Researcher: This bacterial helix-hairpin-helix domain-containing protein offers a mixed surface of greasy side chains, charges and exposed backbone. How does a nanobody cover the greasy parts while satisfying the polar groups it buries?

The target is MAGGHLILFGIPVDINSASLEDLTALSGIGRKKARQIINYRESSGGFKSVEDLEKVSGIGRKTLDKIASYLTI

The starting nanobody is QVQLVESGGGLVQPGGSLRLSCAASGSSSSTGIMGWYRQAPGKQRELVAHITDFGIMNYADSVKGRFTISRDNAKNTVYLQMNSLKPEDTAVYYCNEKYRPRDSSGRYSSHNEESWGQGTQVTVSS

A model of the two together, with the target as the first chain:
């Protein structure tokens, strides 16, 4: 599937494997935040829960609340 | 847990219009993809349309140009405007939401969940 199209088809975005393009399709996630997500998962060994997204620089509770229902782990 | 309540079904002649509503309650702050499915007698339940809380929409080919999905995020309500209705649109229409639940402390579940309404009958007949 081409990058950035998962949300259109109702497919959850796996935060541990999603591409930059898939991450930027999420509300409030631009390229900078998407890179921070990727950097975090590479340095930390992956996300264990969606709550771990708050540990990513630039991602707070407000952003998490916008995207949590569109994710999978 | 999210509870979904549909309304707006009924009997209408071919070429007519109906507007379905689905109000979601029970989730304090979670939003997810909401949509409509339908099931006619003897057929599989099928997607009609769905919409994200940020405006991304998808429609089944059979309803494109005739049906419009919309969403009021402040009311957690999704609508389906059905125009140019045909007998083949006759079905029970079900509201659906795919979401990630939160516990009473506001922590997100490890699982996505799916909720269904009880359904509302749409009958298109002369």

Modeller: All structures and binding effects here are computed estimates, untested by experiment. Numbering runs sequentially along each chain, without an antibody scheme. Mutations are always in the binder, and each mutant is compared with the reference, the best design so far.

Researcher: Take S30G with T52N. S30 in CDR1 has no lasting contact, and T52 in CDR2 rests against target Y70.

Modeller: Predicted affinity falls sharply. N52 keeps that contact and hydrogen-bonds to the target's K66 backbone, but the binder shifts, losing backbone-mediated bonds to target Y70 and L8. Those losses probably outweigh the gain.

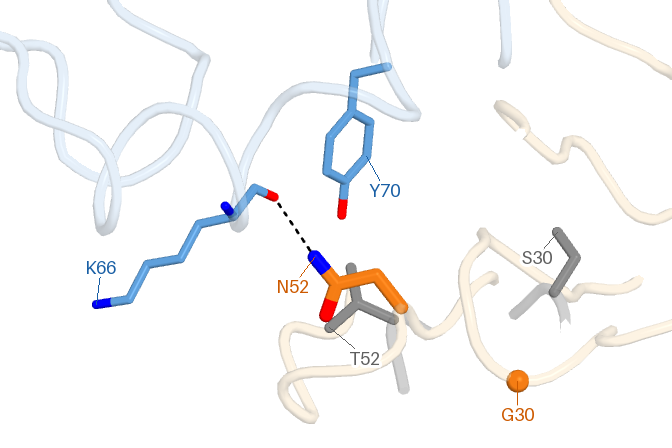
T52N and S30G near target K66 and Y70, with the old binder laid onto the new pose, old side chains gray, new ones orange and target residues blue. Here and below, any dashes link polar atoms that lie close in one sampled model; the text follows the consensus of the predictions, so the two can differ.

Researcher: What about G32A with R100Y? G32's backbone bonds to target Y70. R100, in CDR3, lies against target V50, A68 and S69 and bonds to the A68 and L71 backbone.

Modeller: There is a large fall in predicted affinity, and no reliable binding arrangement emerges. Tyrosine cannot reproduce arginine's spread of hydrogen-bond donors, though alanine may contribute too.

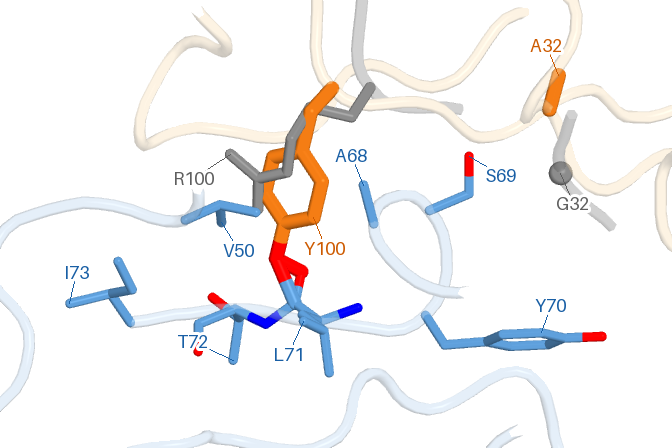
R100Y and G32A with target V50 and A68 through I73.

Researcher: And R100Y with F54N? F54 touches target I7, S27 and Y70.

Modeller: Again predicted affinity falls steeply, with the placement unresolved. Asparagine offers much less nonpolar surface than phenylalanine, so both CDR2 and CDR3 may lose their hold.

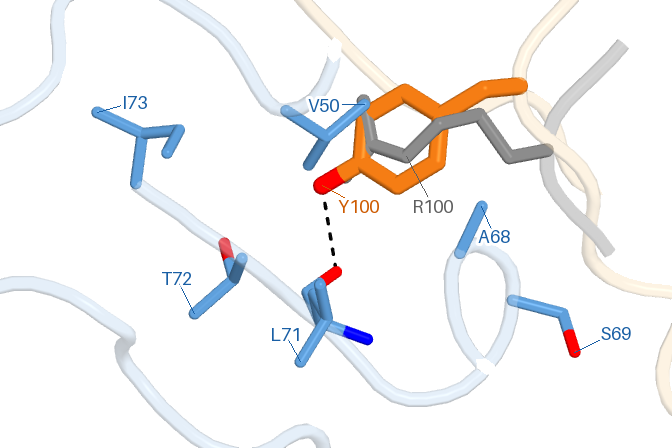
R100Y with target V50, A68, S69 and L71.

Researcher: How about I56E with N112P? I56 contacts target L8, and N112 bonds to the target's L71 backbone.

Modeller: Predicted affinity falls a long way, and the docking is uncertain. Glutamate brings charge beside a leucine, while proline cannot donate a hydrogen bond. Either could be responsible.

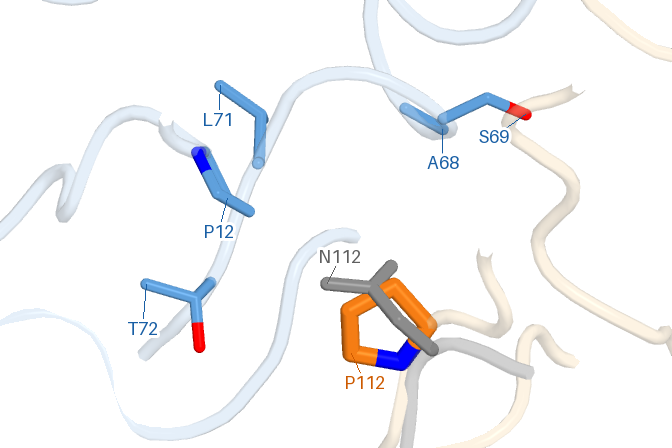
N112P with target P12, S69, L71 and T72.

Researcher: Suppose that L8 contact, I56, becomes aromatic: I56F, together with S30Q at the noncontacting position.

Modeller: Predicted affinity falls, though less drastically. F56 reaches target I7 as well as L8, binder I33 gains contact with target G10 and Y70, and Q30 finds no steady partner. These contacts don't explain the decline.

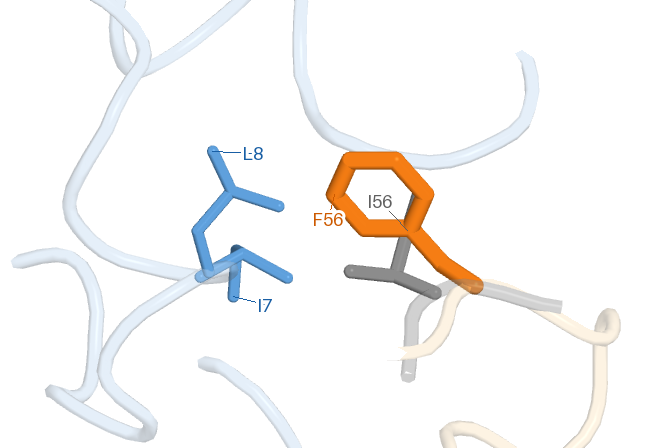
I56F with target I7 and L8.

Researcher: What of T31Y with Y108R? T31's backbone bonds to target S69. Y108 in CDR3 covers target V50, E51, R61, L64, D65 and A68, bonding to E51 and D65.

Modeller: The pair brings a steep fall in predicted affinity and no dependable complex. Despite the nearby acids, arginine may be a poor cover for the valine, leucine and alanine.

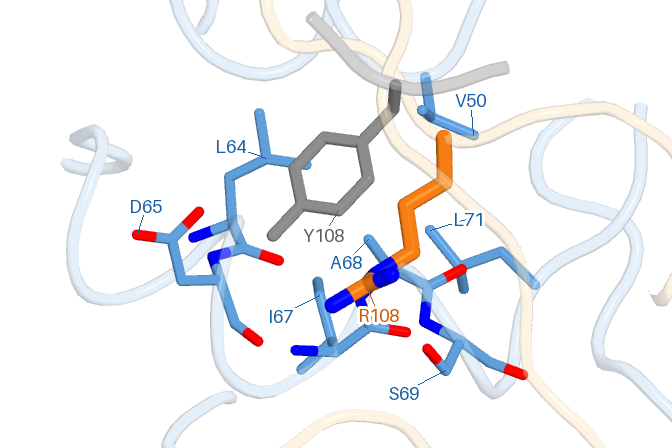
Y108R laid onto the earlier pose, near target V50, L64, D65 and A68.

Researcher: Consider the opposite charge, Y108E, with T52M at the Y70 contact.

Modeller: Predicted affinity falls heavily here too, leaving the orientation undetermined. Glutamate would remove the ring and approach target E51 and D65, although methionine's extra length could also interfere.

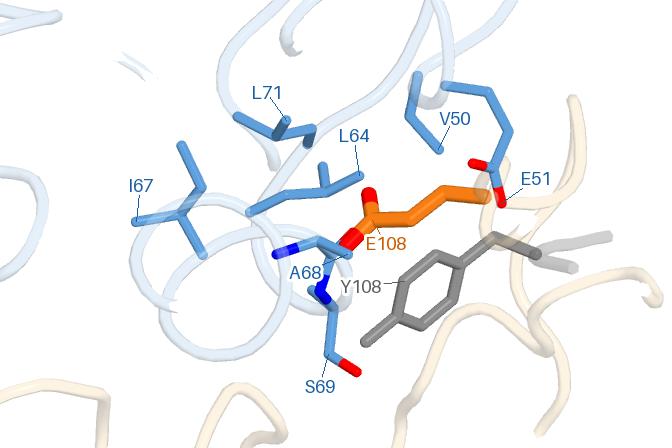
Y108E laid onto the earlier pose, near target V50, E51, L64 and A68.

Researcher: How do H50M and R100I fare? H50 in CDR2 bonds to the target's L8 backbone and touches F9, while R100 bonds to the backbone at A68 and L71.

Modeller: Predicted affinity falls sharply, without a trustworthy structure. Neither new side chain donates hydrogen bonds, so target backbone groups would likely go unsatisfied.

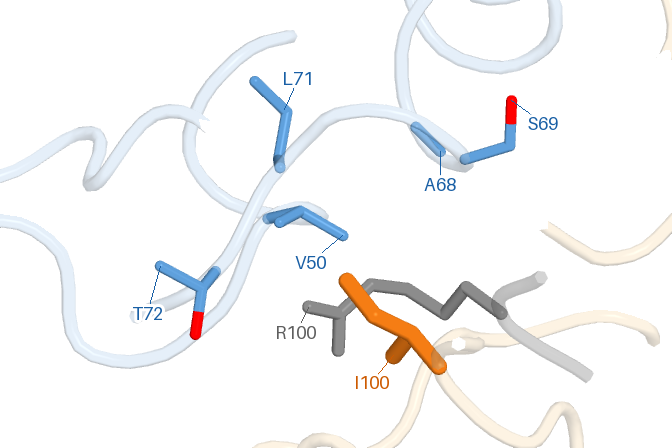
R100I with target V50, A68, S69 and L71.

Researcher: Take G32H with R107P. G32 makes its backbone bond to target Y70, and R107 leans on target E51.

Modeller: The fall in predicted affinity is large, and the binder finds no clear position. Histidine adds bulk and proline restricts CDR3's backbone, so either loop might be distorted.

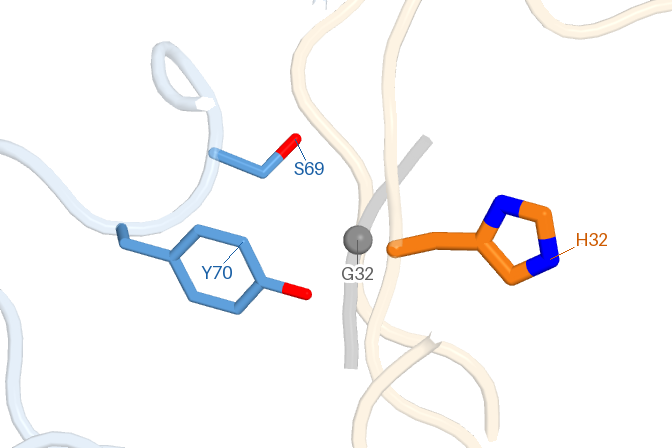
G32H with target S69 and Y70.

Researcher: What about F54Y with Y108K, changing the rings beside target I7 and V50, respectively?

Modeller: Predicted affinity falls far, with no convincing fit. Lysine is another charged replacement at 108, consistent with that patch preferring a ring, but the added hydroxyl at 54 could also matter.

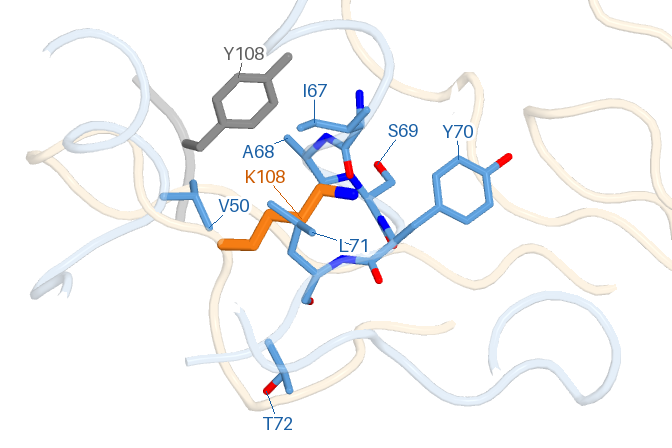
Y108K laid onto the earlier pose, near target V50, A68 and L71.

Researcher: And G32Q with I33W? Beside G32's bond to target Y70, I33 only grazes target I7, G10 and Y70.

Modeller: Predicted affinity plainly falls. Yet Q32 keeps the backbone bond, and W33 spreads across target I7, G10, I11, P12 and Y70. The contacts don't account for the result. Losing glycine's flexibility might, but the pair prevents assigning blame.

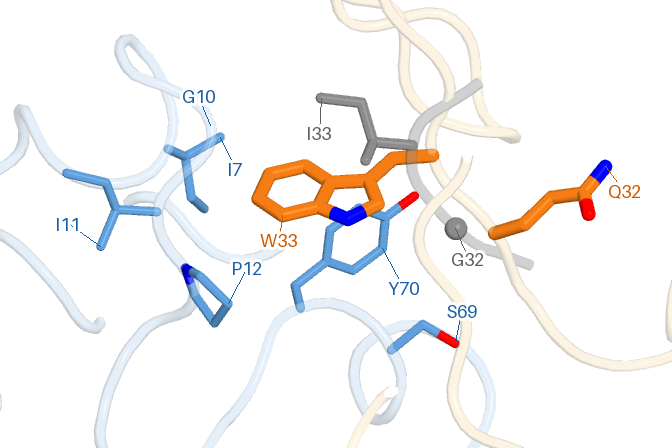
I33W and G32Q with target I7, G10, I11, P12 and Y70.

Researcher: How about K98V with G106P in CDR3? K98 has no stable target partner, and G106's backbone bonds to target R61.

Modeller: A steep fall in predicted affinity follows, and the complex is poorly defined. Proline may forbid a turn that glycine allows, or K98 may support the loop from within.

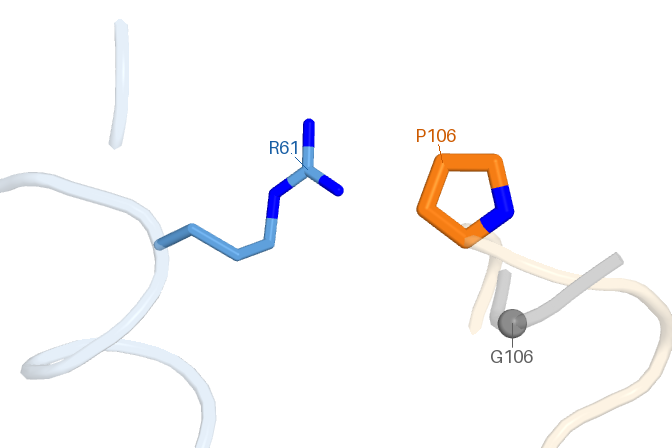
G106P with target R61.

Researcher: Consider T52A with F54L. Both original residues touch target Y70.

Modeller: Predicted affinity falls greatly, and no arrangement is credible. Both replacements are smaller, which may leave that tyrosine poorly covered.

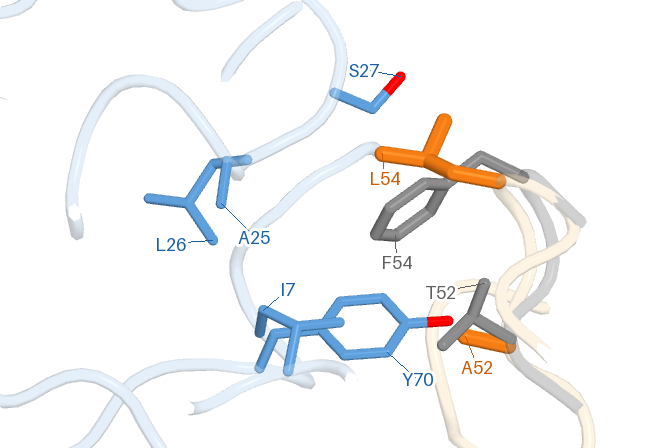
F54L and T52A laid onto the earlier pose, near target I7, S27 and Y70.

Researcher: What of F54W with Y108F? F54 meets target I7, S27 and Y70, while Y108 covers the V50 patch and bonds to target D65.

Modeller: Predicted affinity rises, making this mutant the reference. W54 adds target L26 to its contacts. F108 loses the D65 bond and the R61 contact but still covers V50, L64, D65 and A68. The backbones of binder T31 and I33 now bond to target Y70, with T31 leaving S69. Broader packing at 54 may help, and the hydroxyl at 108 appears dispensable, though neither mutation is isolated.

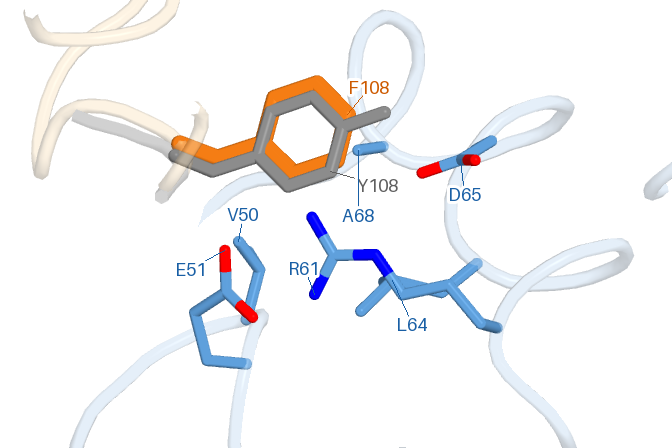
Y108F with target V50, E51, R61, L64, D65 and A68.

Researcher: On that reference, take R100E with R107K. R100 bonds to the target's A68 and L71 backbone, and R107 started out against target E51.

Modeller: Predicted affinity falls steeply, with the binding mode in doubt. Glutamate cannot donate to backbone carbonyls. Every replacement at 100 accompanies a large fall, which suggests arginine matters, although each has a companion mutation.

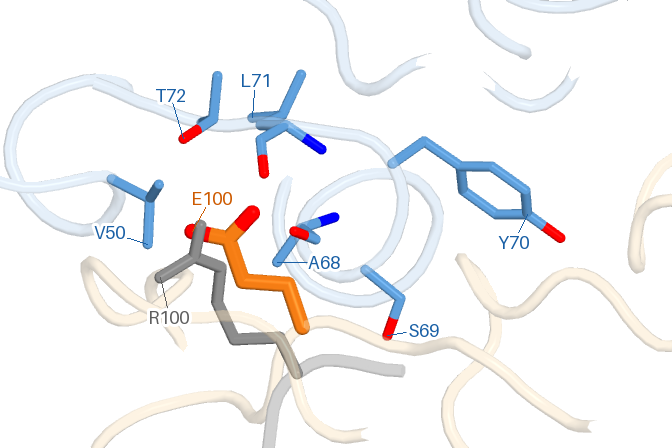
R100E laid onto the earlier pose, near target V50, A68, S69 and L71.

Researcher: What about I33W with D53Y? I33 now touches target Y70 and bonds to it through its backbone. D53 bonds to Y70 through both backbone and side chain.

Modeller: Here predicted affinity rises, and both mutations join the reference. W33 covers target I7, G10, I11, P12 and Y70 and bonds to the I7 backbone. Y53 keeps the backbone bond, gives up the side-chain one and lies against target K66, while binder W54 loses its I7 contact. Tryptophan's broad ring and NH donor plausibly suit this patch. Its earlier pairing with G32Q went the other way, so context or Y53 may be decisive.

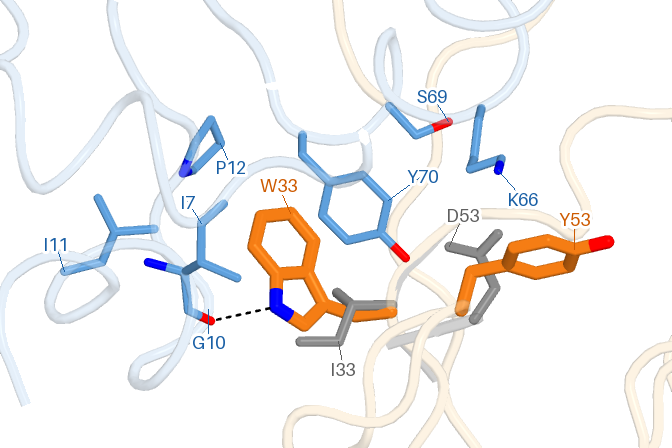
I33W and D53Y with target I7, G10, I11, P12, K66 and Y70.

Researcher: And W33V with W54Y? W33 covers that patch, while W54 touches target L26, S27 and Y70 and bonds to the A25 backbone.

Modeller: Predicted affinity falls sharply, and the placement becomes unreliable. Removing both indoles probably costs nonpolar coverage as well as their bonds to the target backbone.

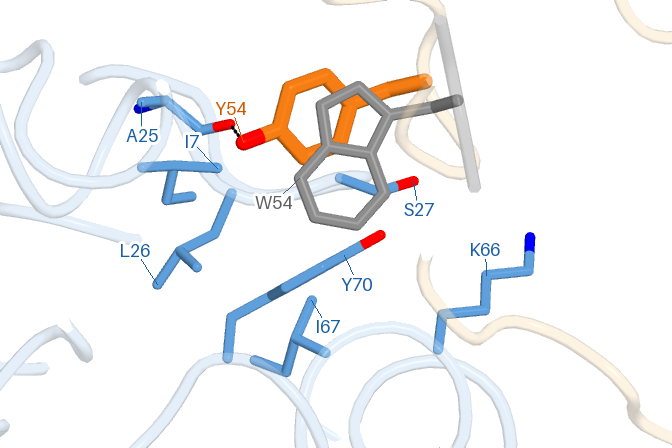
W54Y with target I7, A25, L26, S27 and Y70.

Researcher: How about T31D with H50F? T31's backbone bonds to target Y70, and H50 bonds to the L8 backbone while touching F9.

Modeller: Predicted affinity clearly falls. D31 adds a bond to target S69, and F50 contacts target L8, F9 and G10 but cannot make histidine's bond. Binder N58 picks up a bond to the L8 backbone, while Y53 leaves target K66. The gains seem not to repay the losses.

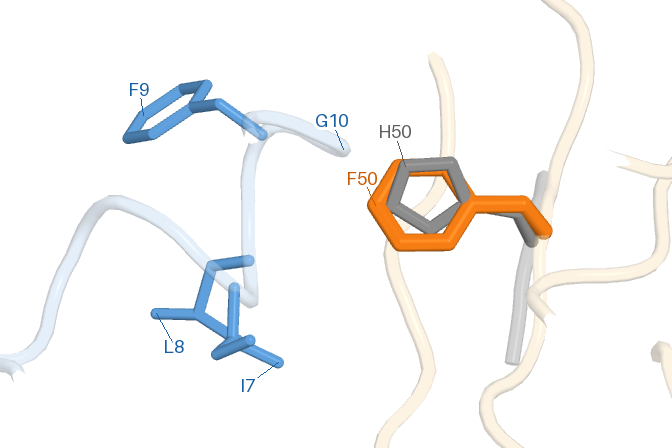
H50F with target I7, L8, F9 and G10.

Researcher: Which design comes out best overall?

Modeller: The one carrying I33W, D53Y, F54W and Y108F. Its predicted affinity is far above the start's, and its interface is modelled with confidence.

Its sequence is QVQLVESGGGLVQPGGSLRLSCAASGSSSSTGWMGWYRQAPGKQRELVAHITYWGIMNYADSVKGRFTISRDNAKNTVYLQMNSLKPEDTAVYYCNEKYRPRDSSGRFSSHNEESWGQGTQVTVSS

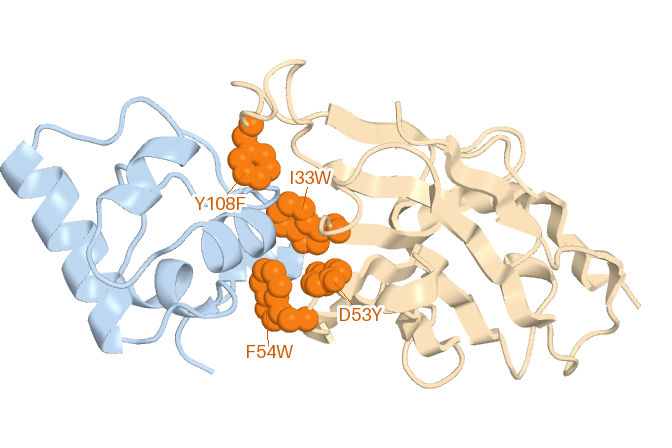
The whole final complex, with the target pale blue, the binder pale orange and side chains that differ from the start as orange spheres.

Researcher: So what does this target want from a binder?

Modeller: The predictions favor aromatic cover combined with hydrogen bonds to exposed backbone, with the caution that all mutations come in pairs. Binder W33 covers the target's I7 to P12 stretch, W54 sits by L26 and S27, Y53 meets K66, and F108 covers V50, L64 and A68. Target Y70 is the hub, held by backbone bonds from binder positions 31, 32, 33 and 53 and flanked by T52.

They also favor keeping binder H50, R100 and N112 for their bonds to the target backbone, I56 against target L8, and R102 in its salt bridge with target D65. The changes to avoid are charge at 56 or 108, smaller side chains at 54, replacing G32 or R100, and prolines at 106, 107 or 112. Extra contacts alone do not ensure higher predicted affinity.